Replacements in a minibinder against alkaline shock protein 23

A glutamate on one helix of alkaline shock protein 23, from Bacillales, faced a cluster of arginines and aromatic rings on the starting binder. The site also included nonpolar helix surfaces and a loop bearing a phenylalanine. All structures here were modelled, so every effect on binding is a prediction and none was measured.

The target, possibly one domain of the protein: MAEKKMKKGSGLKYAPEVIETIAGIAASEIEGIVGMSGGMVEDFAERLGRKNFAKGVSVEVGEKEVAVDLKVIVEYGRNVPELYKKVVMNVEQAIQNMTGLSVVEVNMYVEGVMIPEPAPRENLPKERQIR

The starting 94-residue minibinder: SPLEMADRYIKRFVKRGNKERVYAILAVAAIVIPEEQKEELLKKVKEWLKNPKFREYIKEFKEKGLLEKMLEQFSEEDRKKIKEFFDKIFELAN

Co-folded model of the target and the binder:
């Protein structure tokens, strides 16, 4: 039982960009996170890799531990402290479950706020919904 | 476990229609899942391929030649792992 926690972390090292990609996917999937900060990735092929998901993420990787810094864009009106708790939990889970590394620190920097487009309402004319 | 987490992410992103994240998770899985678990991973791929949306995403990835473009963004060591995994996925999806 104790062996599970120690065995995988002792001999395997991951490039920081792999950890960054995992963190970016986990952070950006949380409702209320519009995306990671660092500009738009317009090339579709580049959106498939670490340039899209690792941007706005930096990590410091030790032997068994990792510290994560996240730069995010959030939706307007979100409770940021609650959003932070959800992001931390999901990022910690993803990194620990996929790599066995313990996350000892997650810092989330809100670098922008986006007002989401309202959902179309039942009474709206179709022509006015077109954009 | 890495396999359980990959399974959770694949099912979630297929449901949400987020094919870019599906491809990214497959690449990460190829890197982080240990060799002793790769047969179990391929069994999971067979299960995922029963979902028509997942099968469509894999077909599109292959037909548009996106694997070679995605590989350019990873280290040489990781490229080998990713390429081997996707080649097996393409064979299973055939």
């Amino acid at each position: 039982m104790a062996e599970k926690k120690m065995k995988k972390g002792s001999g395997l090292k991951y490039a920081p960009e792999v950890i960054e990609t995992i963190a970016g996917i986990a952070a950006s999937e949380i409702e209320g996170i519009v995306g990671m900060s660092g500009g738009m990735v317009e090339d579709f092929a580049e959106r498939l890799g670490r340039k899209n998901f690792a941007k706005g993420v930096s990590v410091e990787v030790g032997e068994k531990e990792v510290a994560v810094d996240l730069k995010v864009i959030v939706e307007y009106g979100r409770n940021v402290p609650e959003l932070y708790k959800k992001v931390v939990m999901n990022v910690e889970q993803a990194i620990q479950n996929m790599t066995g590394l313990s996350v000892v620190e997650v810092n989330m920097y809100v670098e922008g706020v986006m007002i989401p487009e309202p959902a179309p309402r039942e009474n709206l004319p179709k022509e006015r919904q077109i954009r | 476990s890495p396999l359980e987490m990959a399974d959770r992410y694949i099912k979630r992103f297929v449901k949400r229609g987020n094919k870019e994240r599906v491809y990214a998770i497959l690449a990460v899985a190829a890197i982080v899942i240990p060799e002793e678990q790769k047969e179990e991973l391929l069994k999971k791929v067979k299960e995922w391929l029963k979902n028509p949306k997942f099968r469509e995403y894999i077909k599109e990835f292959k037909e548009k030649g996106l694997l070679e473009k995605m590989l350019e963004q990873f280290s040489e060591e990781d490229r080998k792992k990713i390429k081997e995994f996707f080649d097996k996925i393409f064979e299973l999806a055939n």

Round 1 changed the binder's Phe13 to Arg in helix 1, where the ring had rested against the target's Ile25 and Glu29. Predicted affinity fell sharply, and the starting design remained the current lead. The variant could not be placed reliably on the target. A charged side chain was probably a poor substitute for a ring covering nonpolar surface, even with a glutamate nearby.

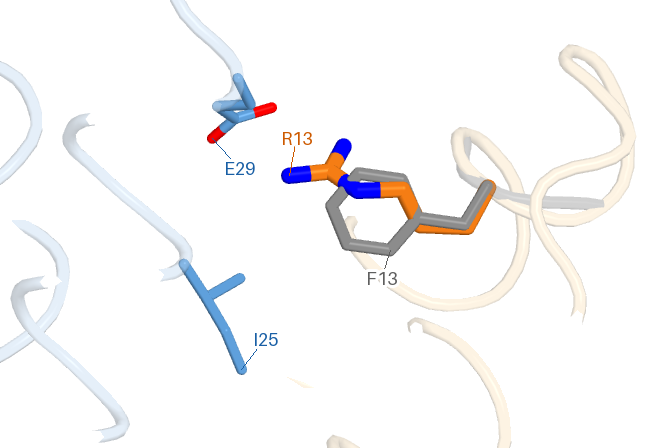
Phe13 to Arg, overlaid on the earlier pose near Ile25 and Glu29, with the old side chain gray, the new one orange and target residues blue. Dashes in these pictures mark polar contacts in a single prediction; the text follows the consensus of the predictions, so the two can differ.

Round 2 took Gln73 to Asn in binder helix 5. The glutamine had touched the target's Glu46 and Gly49 and made a backbone hydrogen bond with Arg50. Computed binding went up greatly, and this became the current lead. Asn73 hydrogen-bonded to the target backbone at Leu48, Lys51 and Asn52, while binder Glu20 and Met70 gained contact with the target's Phe53. Being one carbon shorter probably put the amide where the loop's backbone could meet it.

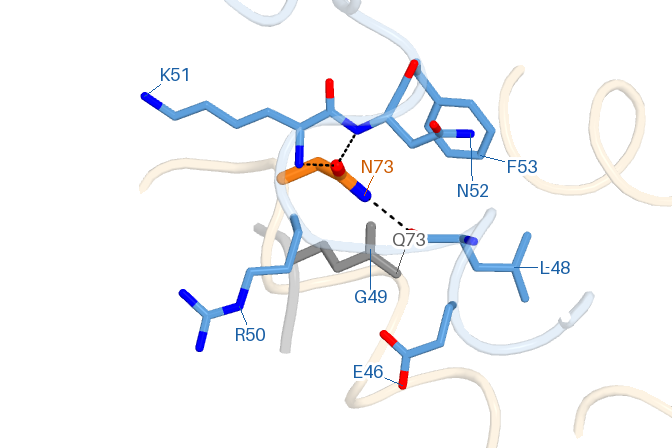
Gln73 to Asn beside target Glu46 and the stretch from Leu48 to Phe53.

In round 3 the replacement was Arg21 to Tyr, in binder helix 2. The arginine had lain against the target's Ile25 and hydrogen-bonded to Ser28. Predicted affinity was lower, so Arg21 stayed. Tyrosine kept both interactions, leaving no obvious explanation in the contacts, though a rigid ring may have fitted less easily than a flexible chain.

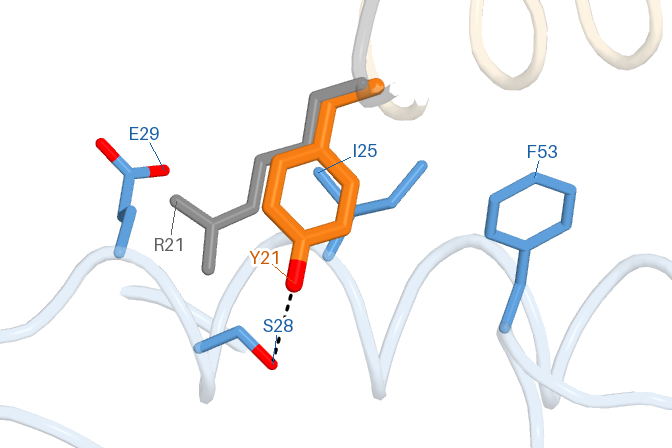
Arg21 to Tyr with target Ile25, Ser28, Glu29 and Phe53.

Round 4 tried Phe61 to Asn in binder helix 4, where the ring only grazed the target's Leu48. Predicted affinity hardly moved, and the current lead stood. Asn61 had no stable contact with the target, and gains and losses elsewhere seemed to cancel. The position was probably too peripheral to matter much.

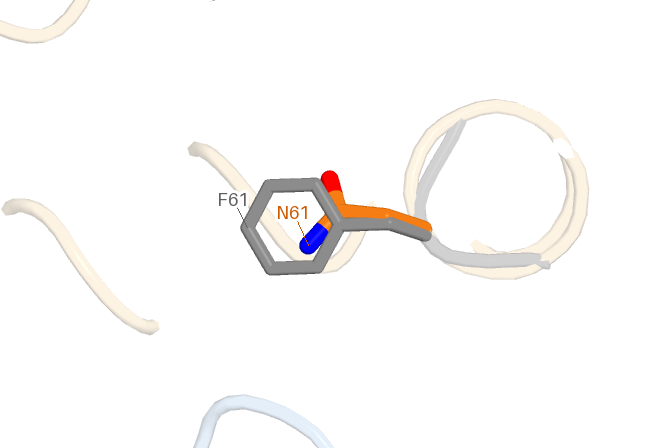
Phe61 to Asn, with the old binder overlaid on the new pose and no target residue near enough to draw.

Round 5 changed Arg12 to Thr in binder helix 1, at a residue that had formed a salt bridge with the target's Glu29. The replacement was predicted to improve binding and was carried forward. Thr12 only brushed Glu29, but binder Arg8 now made the salt bridge and also hydrogen-bonded to the target's Asn90. Binder Tyr9 lost its hydrogen bond to Glu29 and gained contact with Ala26. Removing one arginine may have eased crowding around the glutamate and let another reach it.

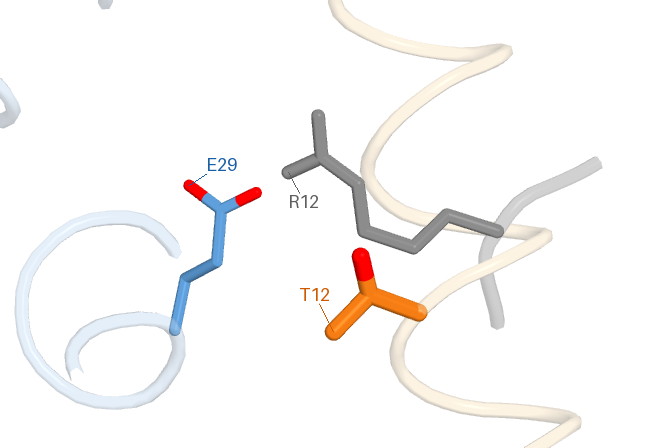
Arg12 to Thr opposite target Glu29.

Round 6 shortened Glu20 to Asp in binder helix 2. The glutamate had touched the target's Phe44 and Leu48 and formed a salt bridge with Arg47. Computed binding stayed about level, and Glu20 was retained. Asp20 reached only Phe44, which suggested that the salt bridge added little or was offset by new contacts from binder Lys69 and Glu72.

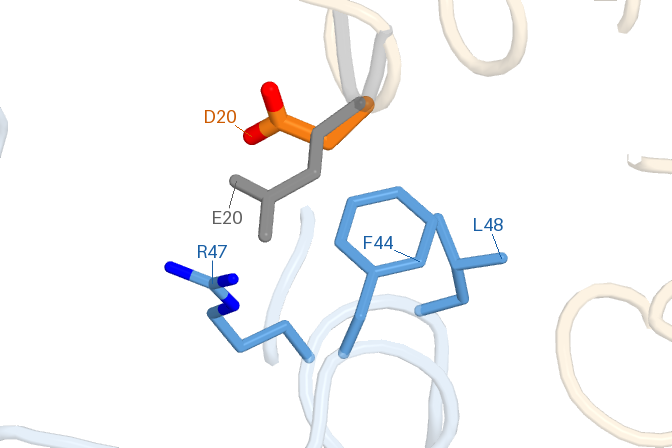
Glu20 to Asp near target Phe44, Arg47 and Leu48.

Round 7 exchanged Arg16 to Lys in binder helix 1, where the arginine had hydrogen-bonded to the target backbone at Ser28 and Glu29. Predicted affinity was much the same, and the current lead was kept. Lysine preserved those bonds, so either long, positive donor apparently served.

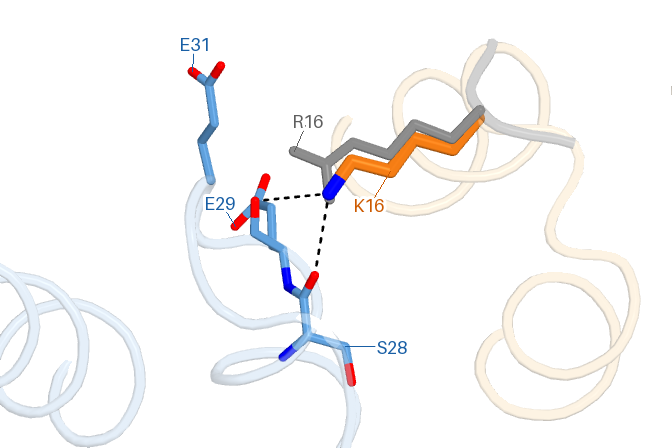
Arg16 to Lys with target Ser28, Glu29 and Glu31.

Round 8 applied Phe13 to Arg to the current lead, in which this binder ring lay against the target's Ser28 and Glu29. It was predicted to impair binding severely and was dropped. Once again no dependable pose emerged. With Arg12 already gone, crowding by that neighbor was unlikely to be the explanation, and the loss of the ring's packing seemed the likelier cause.

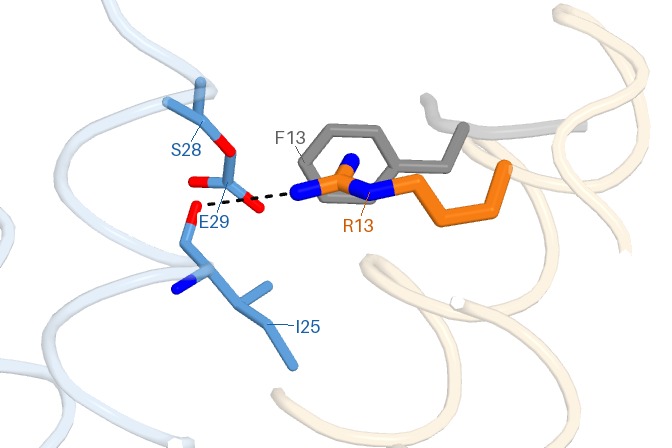
Phe13 to Arg beside target Ile25, Ser28 and Glu29.

Round 9 converted Tyr9 to Phe in binder helix 1. The tyrosine had nestled among the target's Ile25, Ala26, Glu29 and Ala94. Predicted affinity rose, making this the current lead. Phe9 kept the same neighbors, and binder Thr12 gained a hydrogen bond to Glu29. The tyrosine hydroxyl had lost its target partner in round 5, so removing it probably spared the cost of burying a polar group in a largely nonpolar pocket.

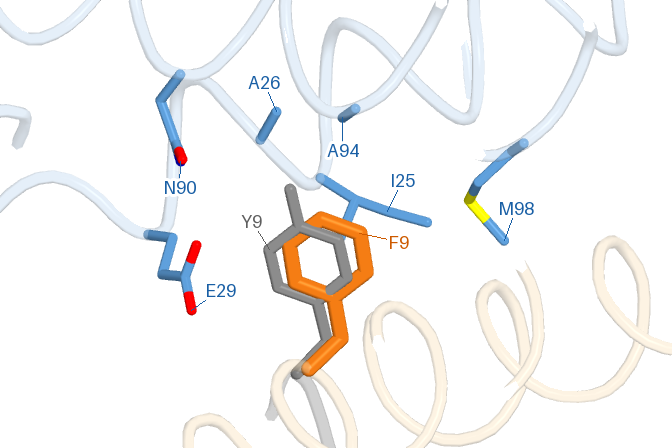
Tyr9 to Phe among target Ile25, Ala26, Glu29 and Ala94.

Round 10 changed Ser75 to Ala in the binder loop after helix 5, where the serine had made a backbone hydrogen bond with the target's Glu17. Computed binding held steady, and the serine stayed. Ala75 only skimmed Ala15 and Glu17, so that bond probably contributed little.

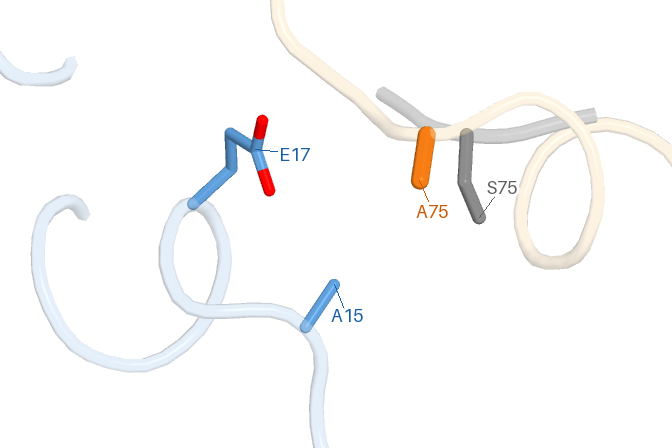
Ser75 to Ala near target Ala15 and Glu17.

Round 11 tested Arg21 to Met. By then the binder's arginine touched the target's Gly24 and Ile25 and hydrogen-bonded to Ser28 and to the backbone of Gly24 and Phe53. Predicted affinity was essentially unchanged, and Arg21 was retained. Met21 kept only the contact with Ile25. Set beside round 3, this suggested that a slender, flexible shape mattered more here than charge or hydrogen bonds.

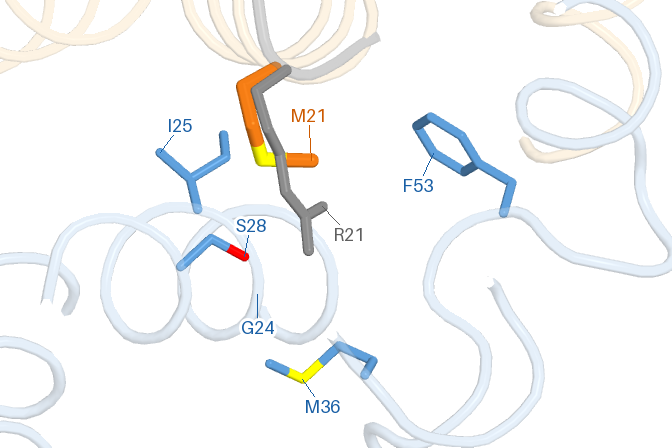
Arg21 to Met with target Gly24, Ile25, Ser28 and Phe53.

Round 12 took Tyr57 to Phe in binder helix 4, at a position with no lasting target contact. No clear change in binding was predicted, and the current lead stood. Phe57 also stayed off the target, presumably why the hydroxyl made no difference here.

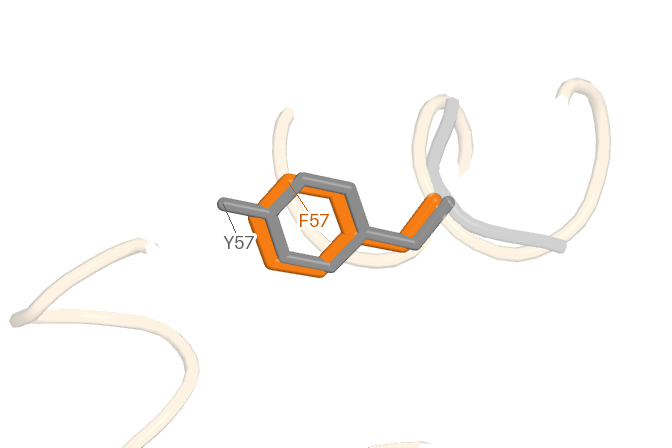
Tyr57 to Phe, with no target residue close enough to be drawn.

In round 13 the replacement was Glu72 to Gly in binder helix 5. The glutamate had hydrogen-bonded to the backbone of the target's Arg50. Computed binding went neither up nor down appreciably, so Glu72 remained. Glycine made only glancing contact with Arg50 and Lys51, while binder Asn73 came against Arg50 and perhaps compensated.

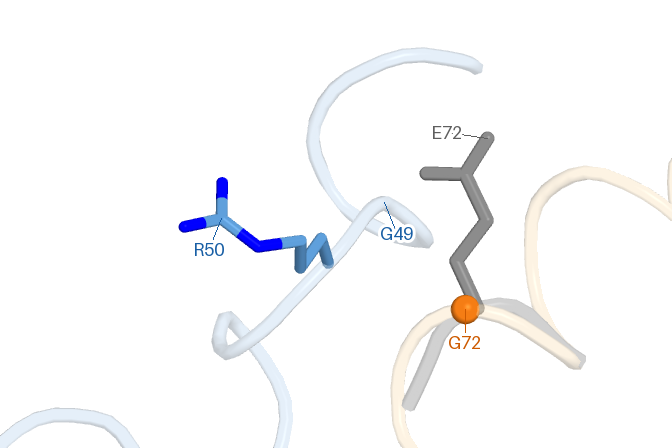
Glu72 to Gly beside target Gly49 and Arg50.

Round 14 changed Met5 to Ile in binder helix 1, where methionine had covered the target's Ala94, Asn97 and Met98. Predicted affinity stayed similar, and the replacement was not kept. Ile5 covered the same patch and reached Gln93, so a branched nonpolar chain apparently did equally well.

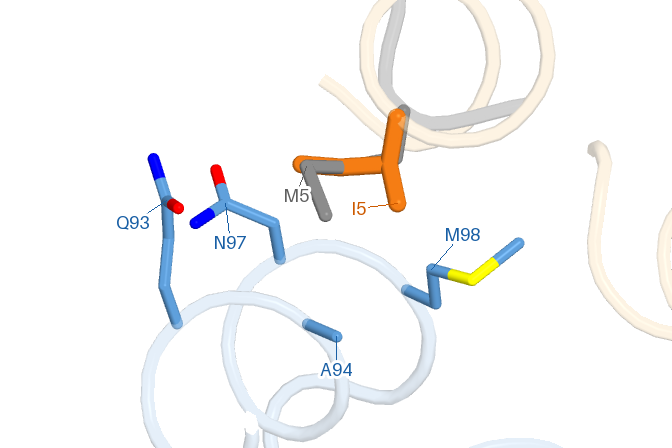
Met5 to Ile against target Gln93, Ala94, Asn97 and Met98.

Round 15 trimmed Ala24 to Gly in binder helix 2, where the methyl group had met the target's Phe53. The effect on computed binding was negligible, and Ala24 stayed. Gly24 lay loosely near Thr21, Ile25 and Phe53, suggesting that the methyl was a minor part of the packing.

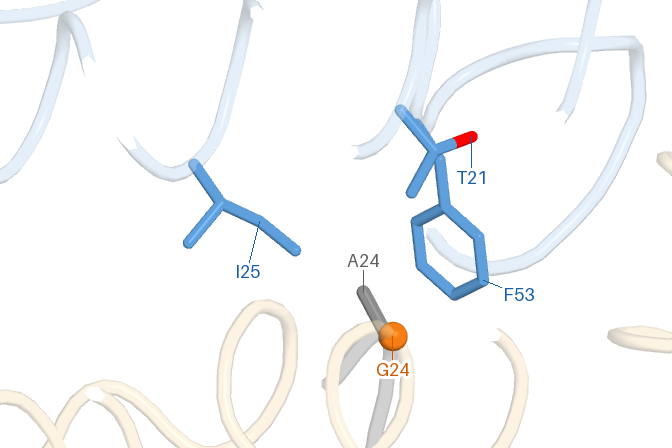
Ala24 to Gly near target Thr21, Ile25 and Phe53.

Round 16 tried Met5 to Tyr, at the binder position resting on the target's Ala94, Asn97 and Met98. Predicted affinity was no higher or lower to any clear degree, and the current lead was kept. Tyr5 held those contacts and added Gln93, while binder Val28 lost touch with Met98. This patch seemed open enough for varied shapes.

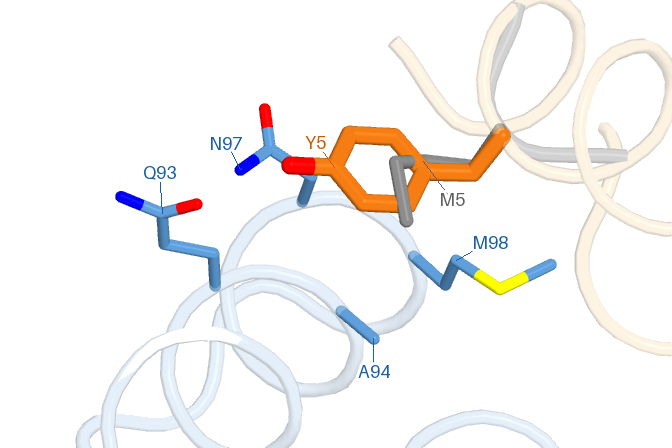
Met5 to Tyr against target Gln93, Ala94, Asn97 and Met98.

The best design carried Gln73 to Asn, Arg12 to Thr and Tyr9 to Phe. Its predicted affinity was far higher than at the start, and its interface was modelled with confidence.

Its sequence: SPLEMADRFIKTFVKRGNKERVYAILAVAAIVIPEEQKEELLKKVKEWLKNPKFREYIKEFKEKGLLEKMLENFSEEDRKKIKEFFDKIFELAN

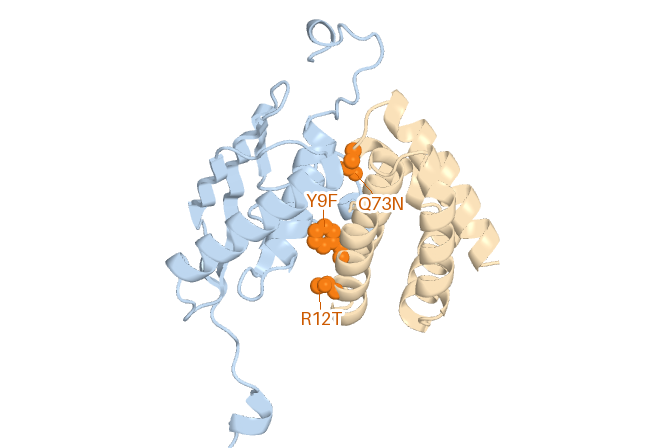
The whole final complex, with the target pale blue, the binder pale orange and side chains that differ from the start as orange spheres.

For this target, the predictions favored a short amide at binder position 73, bonding to the target backbone around Leu48, Lys51 and Asn52. Around the target's Glu29, they favored phenylalanine at binder positions 9 and 13, and a small polar residue at 12 that left the salt bridge to Arg8. Binder position 16 accepted arginine or lysine, 21 a flexible arginine or methionine, and 5 several sizeable, mostly nonpolar side chains. Binder Tyr23, Ile25, Val28, Ile31, Val32, Leu66 and Met70 supplied further packing but were never varied, while positions 20, 24, 57, 61, 72 and 75 tolerated the replacements tried. The predictions argued against arginine at 13 above all, and also against tyrosine at 21 and an unpaired hydroxyl at 9.